Side-chain substitutions in a nanobody designed against Veg protein

The target is the Veg protein of Eubacteriales.

Target sequence: MRKIVHGYQSAKLAISELKGLPMTFRINRGRNRFQYFSGVVEDIYPNIFTIRTDDEIQPVLSFSYNDLLTKNVQVQRPK

Starting nanobody, numbered sequentially along the chain: EVQLVESGGGLVQTGGSLRLSCTASGSGANLDFMGWYRQVPGTQYELVAGIGKVGSTIYEDSVKGRFTISRDNAKNTLYLQMNSLKPEDTGMYYCAGNTVEDLPLSWGQGTQVTVSS

A model of the two together, with the target as the first chain:
């Protein structure tokens, strides 16, 4: 049986240390559609975090920590 | 394929101290998050303390002021200094960690901590 833990705490701490650092993000738009964008983790809240992007239409995106755990948003370090 | 190996557990009297160590090795040993989890009998696993690569920390409320987590990134080694130990601290302590790119935790085998009255 897999260990049952609170998944948010490790994800929250790990993502919080990326504040201010440029990253690439992949989001799952559903039906195997993925969108990549560049952004910077900006704000850390108890249940969500935000990413500032280069997109003038959606300059700030919000995600839950569960979105990281389920890979609805995934971080990739730039090369 | 990271391997995590804990040490430092044992039997200690109430009020005593122990220092746990965990060394990460293998491919992927450069972990972003590292933490200590414990299982007490009949309960789920809980995060006792966690630490990020640049030093951000989190502690369970019941251990604040008594336990100190630290890491040595050059040695890929995680530490937990446990002071003022209580019987309720008894349990199997596991080292675990991940990266921001691969969030499922990798787990060690655990080290037993037993605190006698």
């Amino acid at each position: 049986m897999r260990k049952i833990v609170h998944g948010y705490q490790s994800a929250k701490l790990a993502i919080s240390e990326l504040k201010g650092l440029p990253m690439t993000f992949r989001i799952n738009r559903g039906r195997n559609r993925f969108q990549y964008f560049s952004g910077v983790v900006e704000d850390i809240y108890p249940n969500i975090f935000t990413i500032r992007t280069d997109d003038e239409i959606q300059p700030v995106l919000s995600f839950s920590y569960n979105d990281l755990l389920t890979k609805n948003v995934q971080v990739q370090r730039p090369k | 394929e990271v391997q995590l190996v804990e040490s430092g557990g044992g039997l200690v009297q109430t009020g005593g101290s122990l220092r746990l160590s965990c060394t990460a090795s293998g491919s992927g040993a450069n972990l972003d998050f590292m933490g200590w989890y414990r299982q007490v009998p009949g309960t789920q696993y809980e995060l006792v303390a966690g630490i990020g690569k640049v030093g951000s920390t989190i502690y369970e409320d019941s251990v604040k002021g008594r336990f100190t987590i630290s890491r040595d990134n050059a040695k890929n080694t995680l530490y937990l200094q446990m002071n003022s130990l209580k019987p309720e601290d008894t349990g199997m302590y596991y080292c675990a960690g991940n990266t921001v790119e691969d969030l499922p935790l990798s787990w060690g085998q655990g080290t037993q901590v037993t605190v006698s009255s």

All structures and outcomes described here come from computation, and none is an experimental measurement.

1. The starting nanobody, which is the first template, receives lysine in place of Gly52 in CDR2 and valine in place of Leu103 in CDR3. Predicted affinity falls sharply. In the template, Gly52 grazes target Leu13 and Glu17, while Leu103 rests against target Ala11, Leu68 and Leu69. The mutant cannot be placed reliably on the target, so any explanation is inference: lysine may crowd the interface, and valine may be too short for the hydrophobic patch.

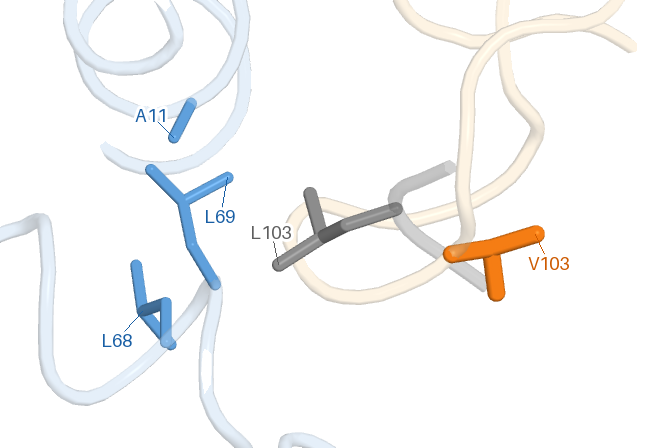
Valine in place of Leu103, overlaid on the template's pose, with the old side chain gray, the new one orange and target Ala11, Leu68 and Leu69 blue. These views use one predicted model apiece and draw its polar contacts as dashes; a bond that most other predictions lack is treated as absent in the text.

2. With alanine in place of Gly55 and threonine in place of Ser56, both in CDR2, predicted affinity is essentially unchanged, and the template is retained. Position 55 loses its backbone hydrogen bond to target Glu17. Threonine, which shares serine's hydroxyl group, preserves the hydrogen bonding of position 56 to Glu17 and its packing against target Leu13 and Glu17. This may explain why the pair is tolerated.

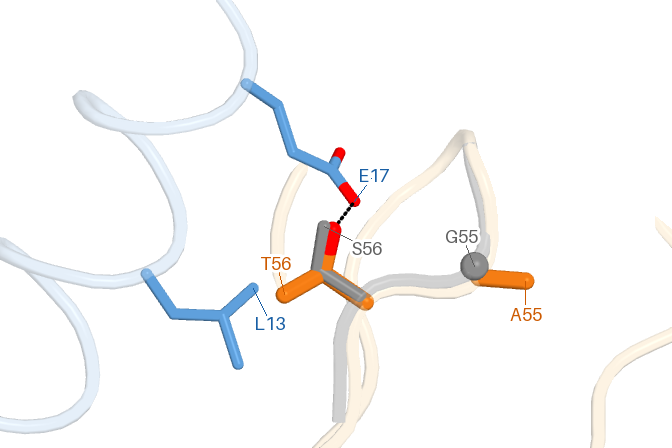
Threonine in place of Ser56 and alanine in place of Gly55, beside target Leu13 and Glu17.

3. This mutant carries valine in place of Gly50 and aspartate in place of Lys53 in CDR2, with threonine in place of Glu101 in CDR3. It is far inferior by the score, and its binding mode is uncertain. The template's Gly50 lies just within reach of target Leu13, Lys53 bonds through its backbone to target Glu17, and Glu101 engages target Gln76 and Arg77. Added bulk, an acid near Glu17 and the removal of an acid near Arg77 could each contribute.

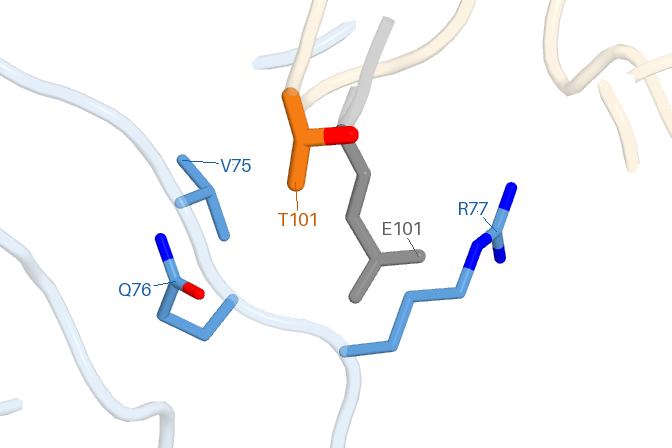
Threonine in place of Glu101, with target Val75, Gln76 and Arg77.

4. Asparagine in place of Gly52, glycine in place of Val100 and phenylalanine in place of Leu103 make the modelled interaction much weaker. Val100, in CDR3, normally lies against target Ala14, Leu18 and Val75, and glycine has no side chain to cover them. Asparagine may also be too large for position 52. Without a dependable model of this complex, the effect of the phenylalanine cannot be judged.

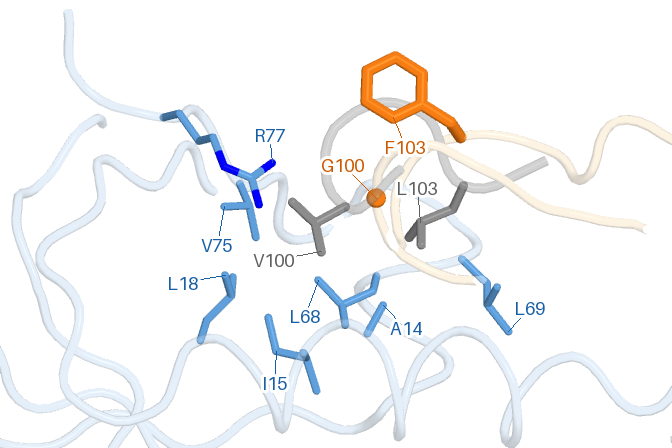
Phenylalanine in place of Leu103 and glycine in place of Val100, overlaid on the template's pose near target Ala14, Ile15, Leu18, Leu68 and Leu69.

5. With glycine in place of Ile58 in CDR2 and alanine in place of Val100, the nanobody is expected to be a far weaker binder. Both substitutions remove nonpolar surface, the first from a contact with target Gln9 and Leu13, the second from the patch around target Ala14 and Leu18. No clear binding mode emerges, but poorer hydrophobic burial along the target helix is a plausible cause.

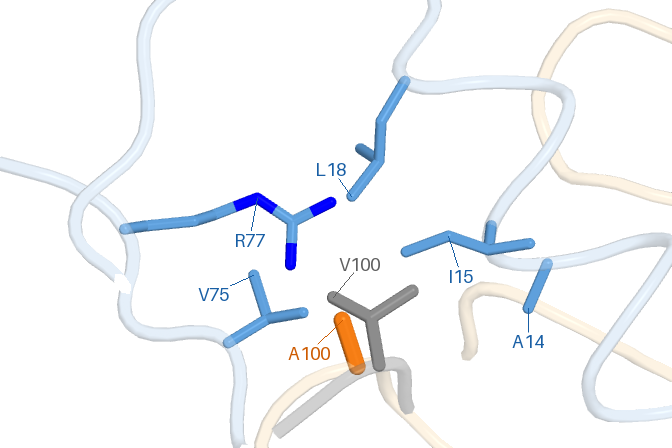
Alanine in place of Val100, overlaid on the template's pose near target Ala14, Leu18 and Val75.

6. The substitutions are arginine in place of Phe33 in CDR1 and tryptophan in place of Val54 in CDR2. Predicted affinity is much lower. In the template, Phe33 covers target Ser10 and Leu13, and Val54 leans on target Glu17. The mutant's contacts are unresolved, although a charged group would probably suit Leu13 poorly, and the large indole may not fit beside Glu17.

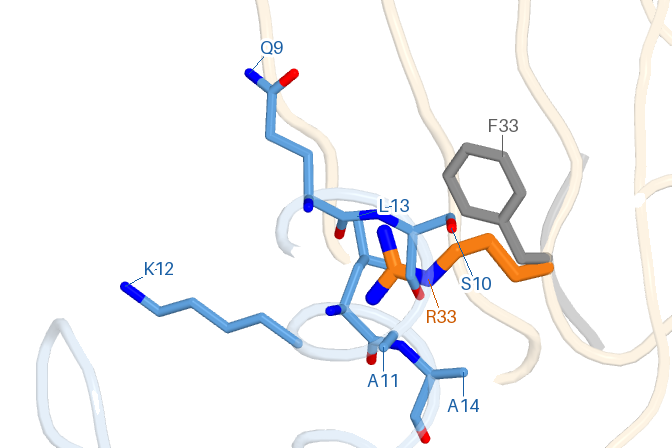
Arginine in place of Phe33, overlaid on the template's pose along target Gln9 to Ala14.

7. Threonine in place of Phe33 is combined with leucine in place of Asn98 and methionine in place of Glu101, the latter two in CDR3. The modelled interaction gets weaker. Thr33 adds a hydrogen bond to the backbone of target Ser10, and Leu98 packs against that serine, but Met101 lacks glutamate's bond to the backbone of target Arg77. Elsewhere, the binder's Tyr45 loses its backbone pairing with target Ile4, and its Tyr37 and Tyr94 leave target Val5 and Lys3, respectively. New contacts made by binder Tyr37 and Leu105 apparently do not compensate.

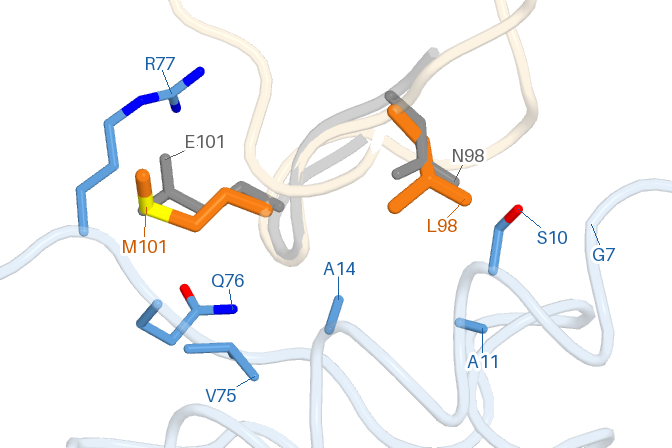
Methionine in place of Glu101 and leucine in place of Asn98, with target Ser10, Gln76 and Arg77.

8. With isoleucine in place of Gly50 and lysine in place of Asn98, predicted affinity falls steeply. The original residues only brush target Leu13 and Ser10, respectively, and the mutant has no trustworthy docked structure. As in mutant 3, a branched side chain occupies position 50, which suggests that space there is limited, though the new charge at position 98 may also matter.

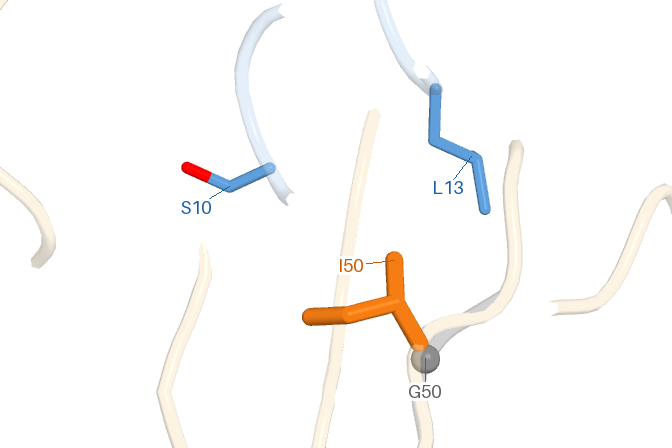
Isoleucine in place of Gly50, overlaid on the template's pose beside target Ser10 and Leu13.

9. This mutant has phenylalanine in place of both Ile58 and Leu103. Predicted affinity rises, and it becomes the template. Phe103 keeps leucine's contacts with target Ala11, Leu68 and Leu69 and extends to Ala14 and Ile15, whereas Phe58 retains target Gln9 but gives up Leu13. In addition, binder Asp102 forms a salt bridge with target Lys71, framework Gln44 meets target Ile4, and framework Tyr45 pairs with the backbone of target His6. Fuller occupation of the hydrophobic patch is a likely reason, although neither substitution is tested alone. Mutant 4 also carries Phe103, so its decline probably reflects the accompanying substitutions.

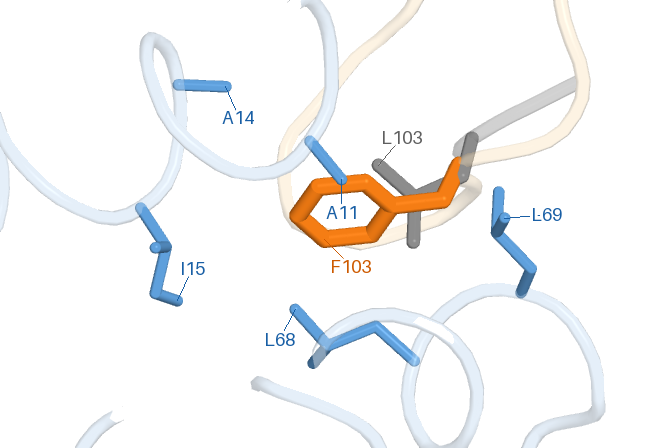
Phenylalanine in place of Leu103, among target Ala11, Ala14, Ile15, Leu68 and Leu69.

10. Proline in place of Ser56 and aspartate in place of Glu101 give a mutant that is markedly inferior by the score. Proline has neither the hydroxyl nor the backbone NH that serine can offer target Glu17. Aspartate keeps the charge of Glu101 but may be too short to reach the backbone of target Arg77. Both readings are tentative because the complex is poorly defined.

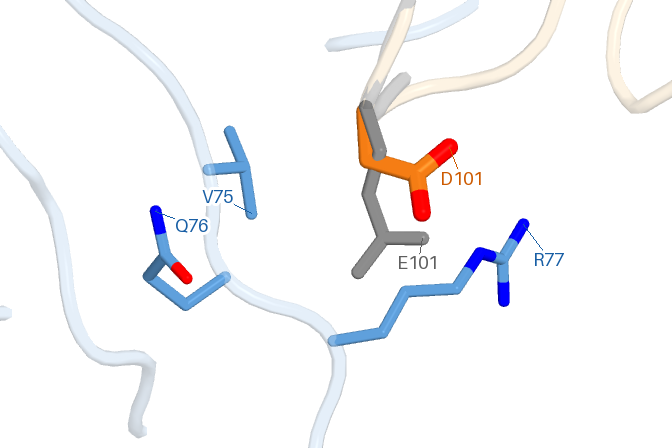
Aspartate in place of Glu101, next to target Val75, Gln76 and Arg77.

11. With histidine in place of both Val54 and Gly55, and leucine in place of Val100, predicted affinity is lower. The histidines preserve the backbone bonds to target Glu17, and Leu100 adds target Ile15 and Val75 to its contacts. However, framework Gln44 leaves target Ile4, and framework Tyr45 loses its pairing with target Ile4 and His6. Target Arg77 gains a salt bridge with binder Glu101 but also lies near the like charge of binder Lys53. The larger loop residues may shift the nanobody at the framework's expense.

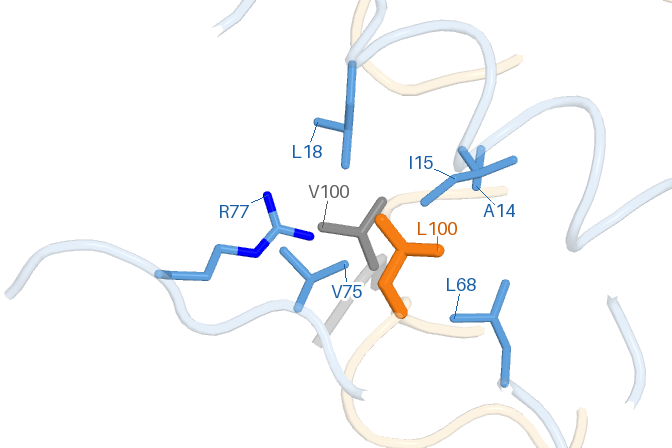
Leucine in place of Val100, with target Ala14, Ile15, Leu18 and Val75.

12. The template receives lysine in place of Asp32 in CDR1 and proline in place of Ser56. The modelled interaction gets far weaker. Asp32 forms a salt bridge with target Arg77, and lysine would turn that attraction into repulsion. No reliable structure is available to confirm this, and the proline, shared with mutant 10, could account for the decline by disturbing the bonds to target Glu17.

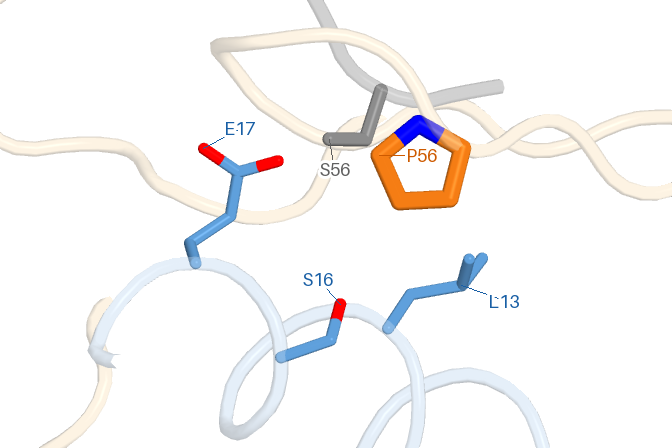
Proline in place of Ser56, beside target Leu13, Ser16 and Glu17.

13. A mutant with serine in place of Asp32, proline in place of Gly52 and asparagine in place of Gly55 is expected to be a much weaker binder. Its position on the target is undetermined. Serine removes the charge that pairs with target Arg77, while replacing two flexible glycines may distort the CDR2 turn around target Glu17. Together with mutants 1 and 4, this hints that position 52 needs glycine.

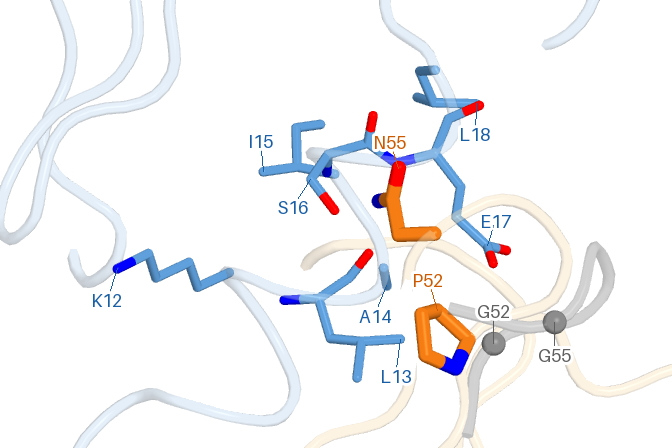
Asparagine in place of Gly55 and proline in place of Gly52, overlaid on the template's pose along target Lys12 to Leu18.

14. With asparagine in place of Asp32 and alanine in place of Asp102 in CDR3, predicted affinity falls a long way. The template's two aspartates form salt bridges with target Arg77 and Lys71, respectively, and both replacements are neutral. Although the mutant yields no credible complex, the result suggests that at least one of these charge pairs is important.

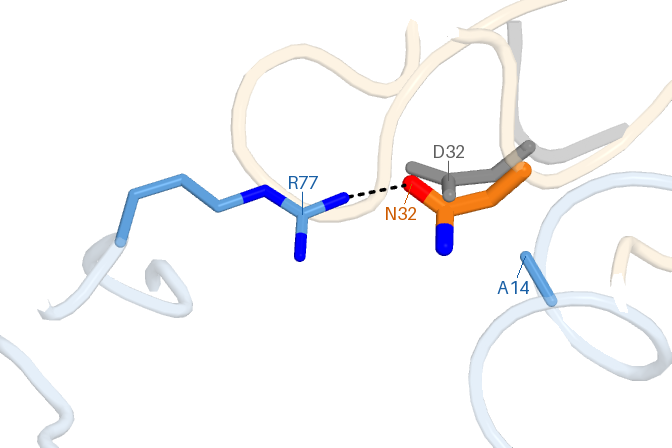
Asparagine in place of Asp32, with target Ala14 and Arg77.

15. Valine in place of Thr57 in CDR2 and tyrosine in place of Phe103 leave the nanobody far inferior by the score. Position 57 only skims target Leu13, both before and after. Tyr103 retains target Ala11 and Leu69 but loses Ala14, Ile15 and Leu68. Binder Val100 gains target Val75, while framework Gln44 parts from target Ile4. The likeliest explanation is that the nonpolar patch cannot accommodate tyrosine's hydroxyl group.

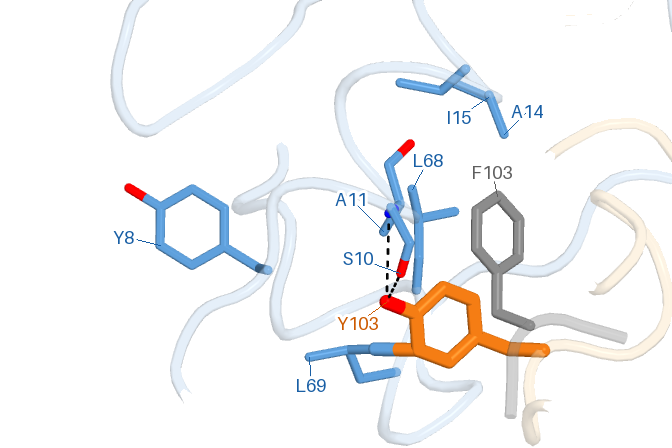
Tyrosine in place of Phe103, among target Ala11, Ala14, Ile15, Leu68 and Leu69.

16. This mutant carries glycine in place of Ser56 and isoleucine in place of Phe103, and its predicted affinity is lower. Gly56 gives up serine's hydrogen bonds to target Glu17, and Ile103 no longer reaches target Ala14 or Ile15. Binder Glu101 trades its contact with target Gln76 and its bond to the Arg77 backbone for a salt bridge with that arginine. Either of the smaller residues could explain the decline.

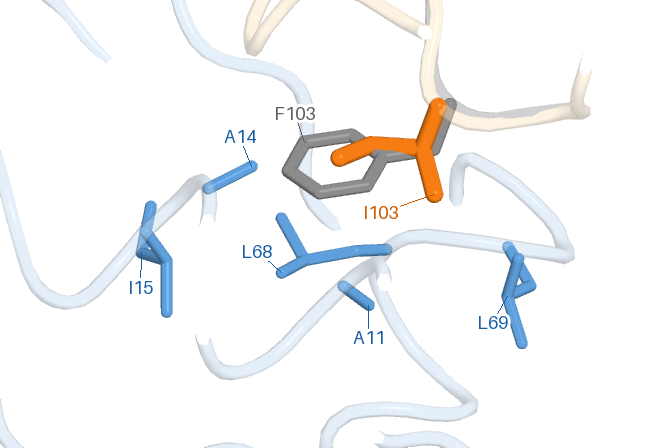
Isoleucine in place of Phe103, with target Ala11, Ala14, Ile15, Leu68 and Leu69.

17. With serine in place of Asn30 in CDR1, arginine in place of Lys53 in CDR2 and threonine in place of Pro104 in CDR3, the modelled interaction gets stronger. All three pass into the template. Ser30 makes no persistent contact, Thr104 lightly touches target Lys71, and Arg53 keeps the backbone bond to target Glu17 while lying near the like charge of target Arg77. Binder Glu101 makes the same trade as in mutant 16, where the outcome is the opposite, so the contacts do not clearly explain the gain.

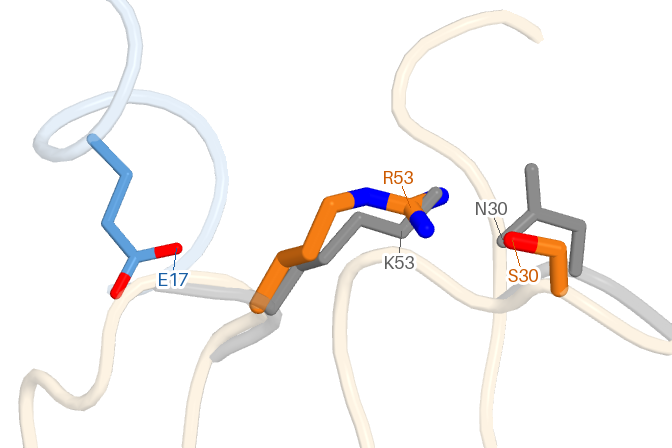
Arginine in place of Lys53 and serine in place of Asn30, with target Glu17.

18. The substitutions are isoleucine in place of Val54 and leucine in place of Asn98. Predicted affinity is higher, and both are kept. Ile54 engages target Glu17 as valine does, and Leu98 only grazes target Ser10 and Ala14. Nearby, binder Asp102 and Thr104 gain hydrogen bonds to target Lys71, and binder Phe103 settles against target Ile15 while releasing Leu69. The benefit may therefore be indirect, through a reseating of CDR3. Leu98 also occurs in mutant 7, so it is not sufficient for a gain in every setting.

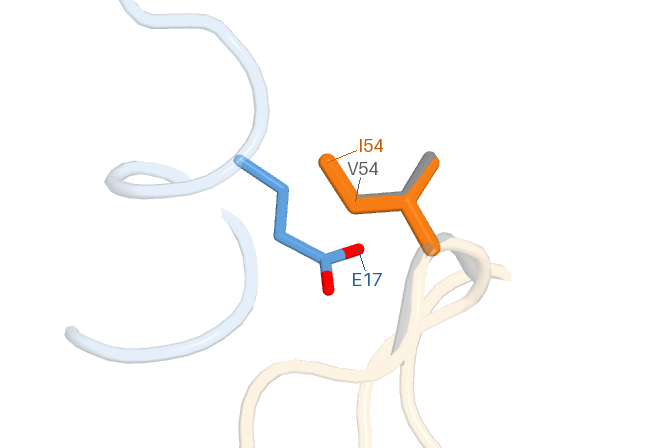
Isoleucine in place of Val54, beside target Glu17.

The best design overall is mutant 18, which accumulates Ser30, Arg53, Ile54, Phe58, Leu98, Phe103 and Thr104. It is far superior to the starting nanobody by the score, and its interface is predicted with confidence.

Final sequence: EVQLVESGGGLVQTGGSLRLSCTASGSGASLDFMGWYRQVPGTQYELVAGIGRIGSTFYEDSVKGRFTISRDNAKNTLYLQMNSLKPEDTGMYYCAGLTVEDFTLSWGQGTQVTVSS

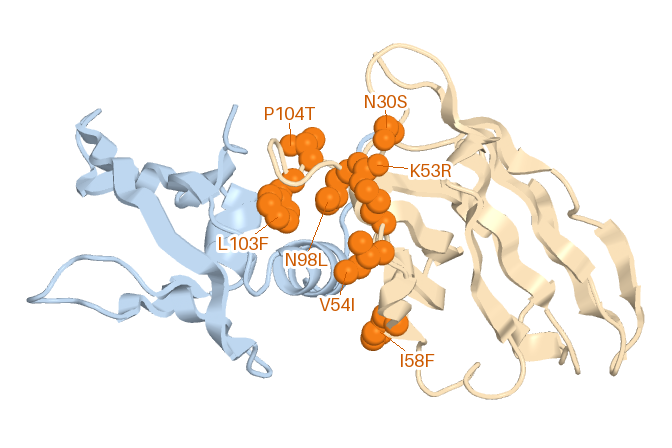
The final complex, with the target pale blue, the binder pale orange and the side chains that differ from the start as orange spheres.

Because every mutant combines substitutions, preferences at single positions remain inferences. On the target's hydrophobic face, formed by Ala11, Ala14, Ile15, Leu18 and Leu68, the predictions favor phenylalanine at binder position 103 and valine at 100. Binder Phe33 and Phe58 cover the neighbouring target residues Gln9, Ser10 and Leu13. Target Glu17 is best served by the CDR2 backbone and a small hydroxyl side chain at 56, with glycine retained at 50 and 52. Acidic residues are favored at binder positions 32 and 101, facing target Arg77, and at 102, facing target Lys71. The framework, especially the backbone of Tyr45, holds the target segment from Lys3 to His6.

The predictions disfavor removing those acids, enlarging binder positions 50 or 52, shrinking 100, and placing arginine at 33, proline at 56 or tyrosine at 103. They also disfavor extra loop contacts that come at the cost of the framework's backbone pairing.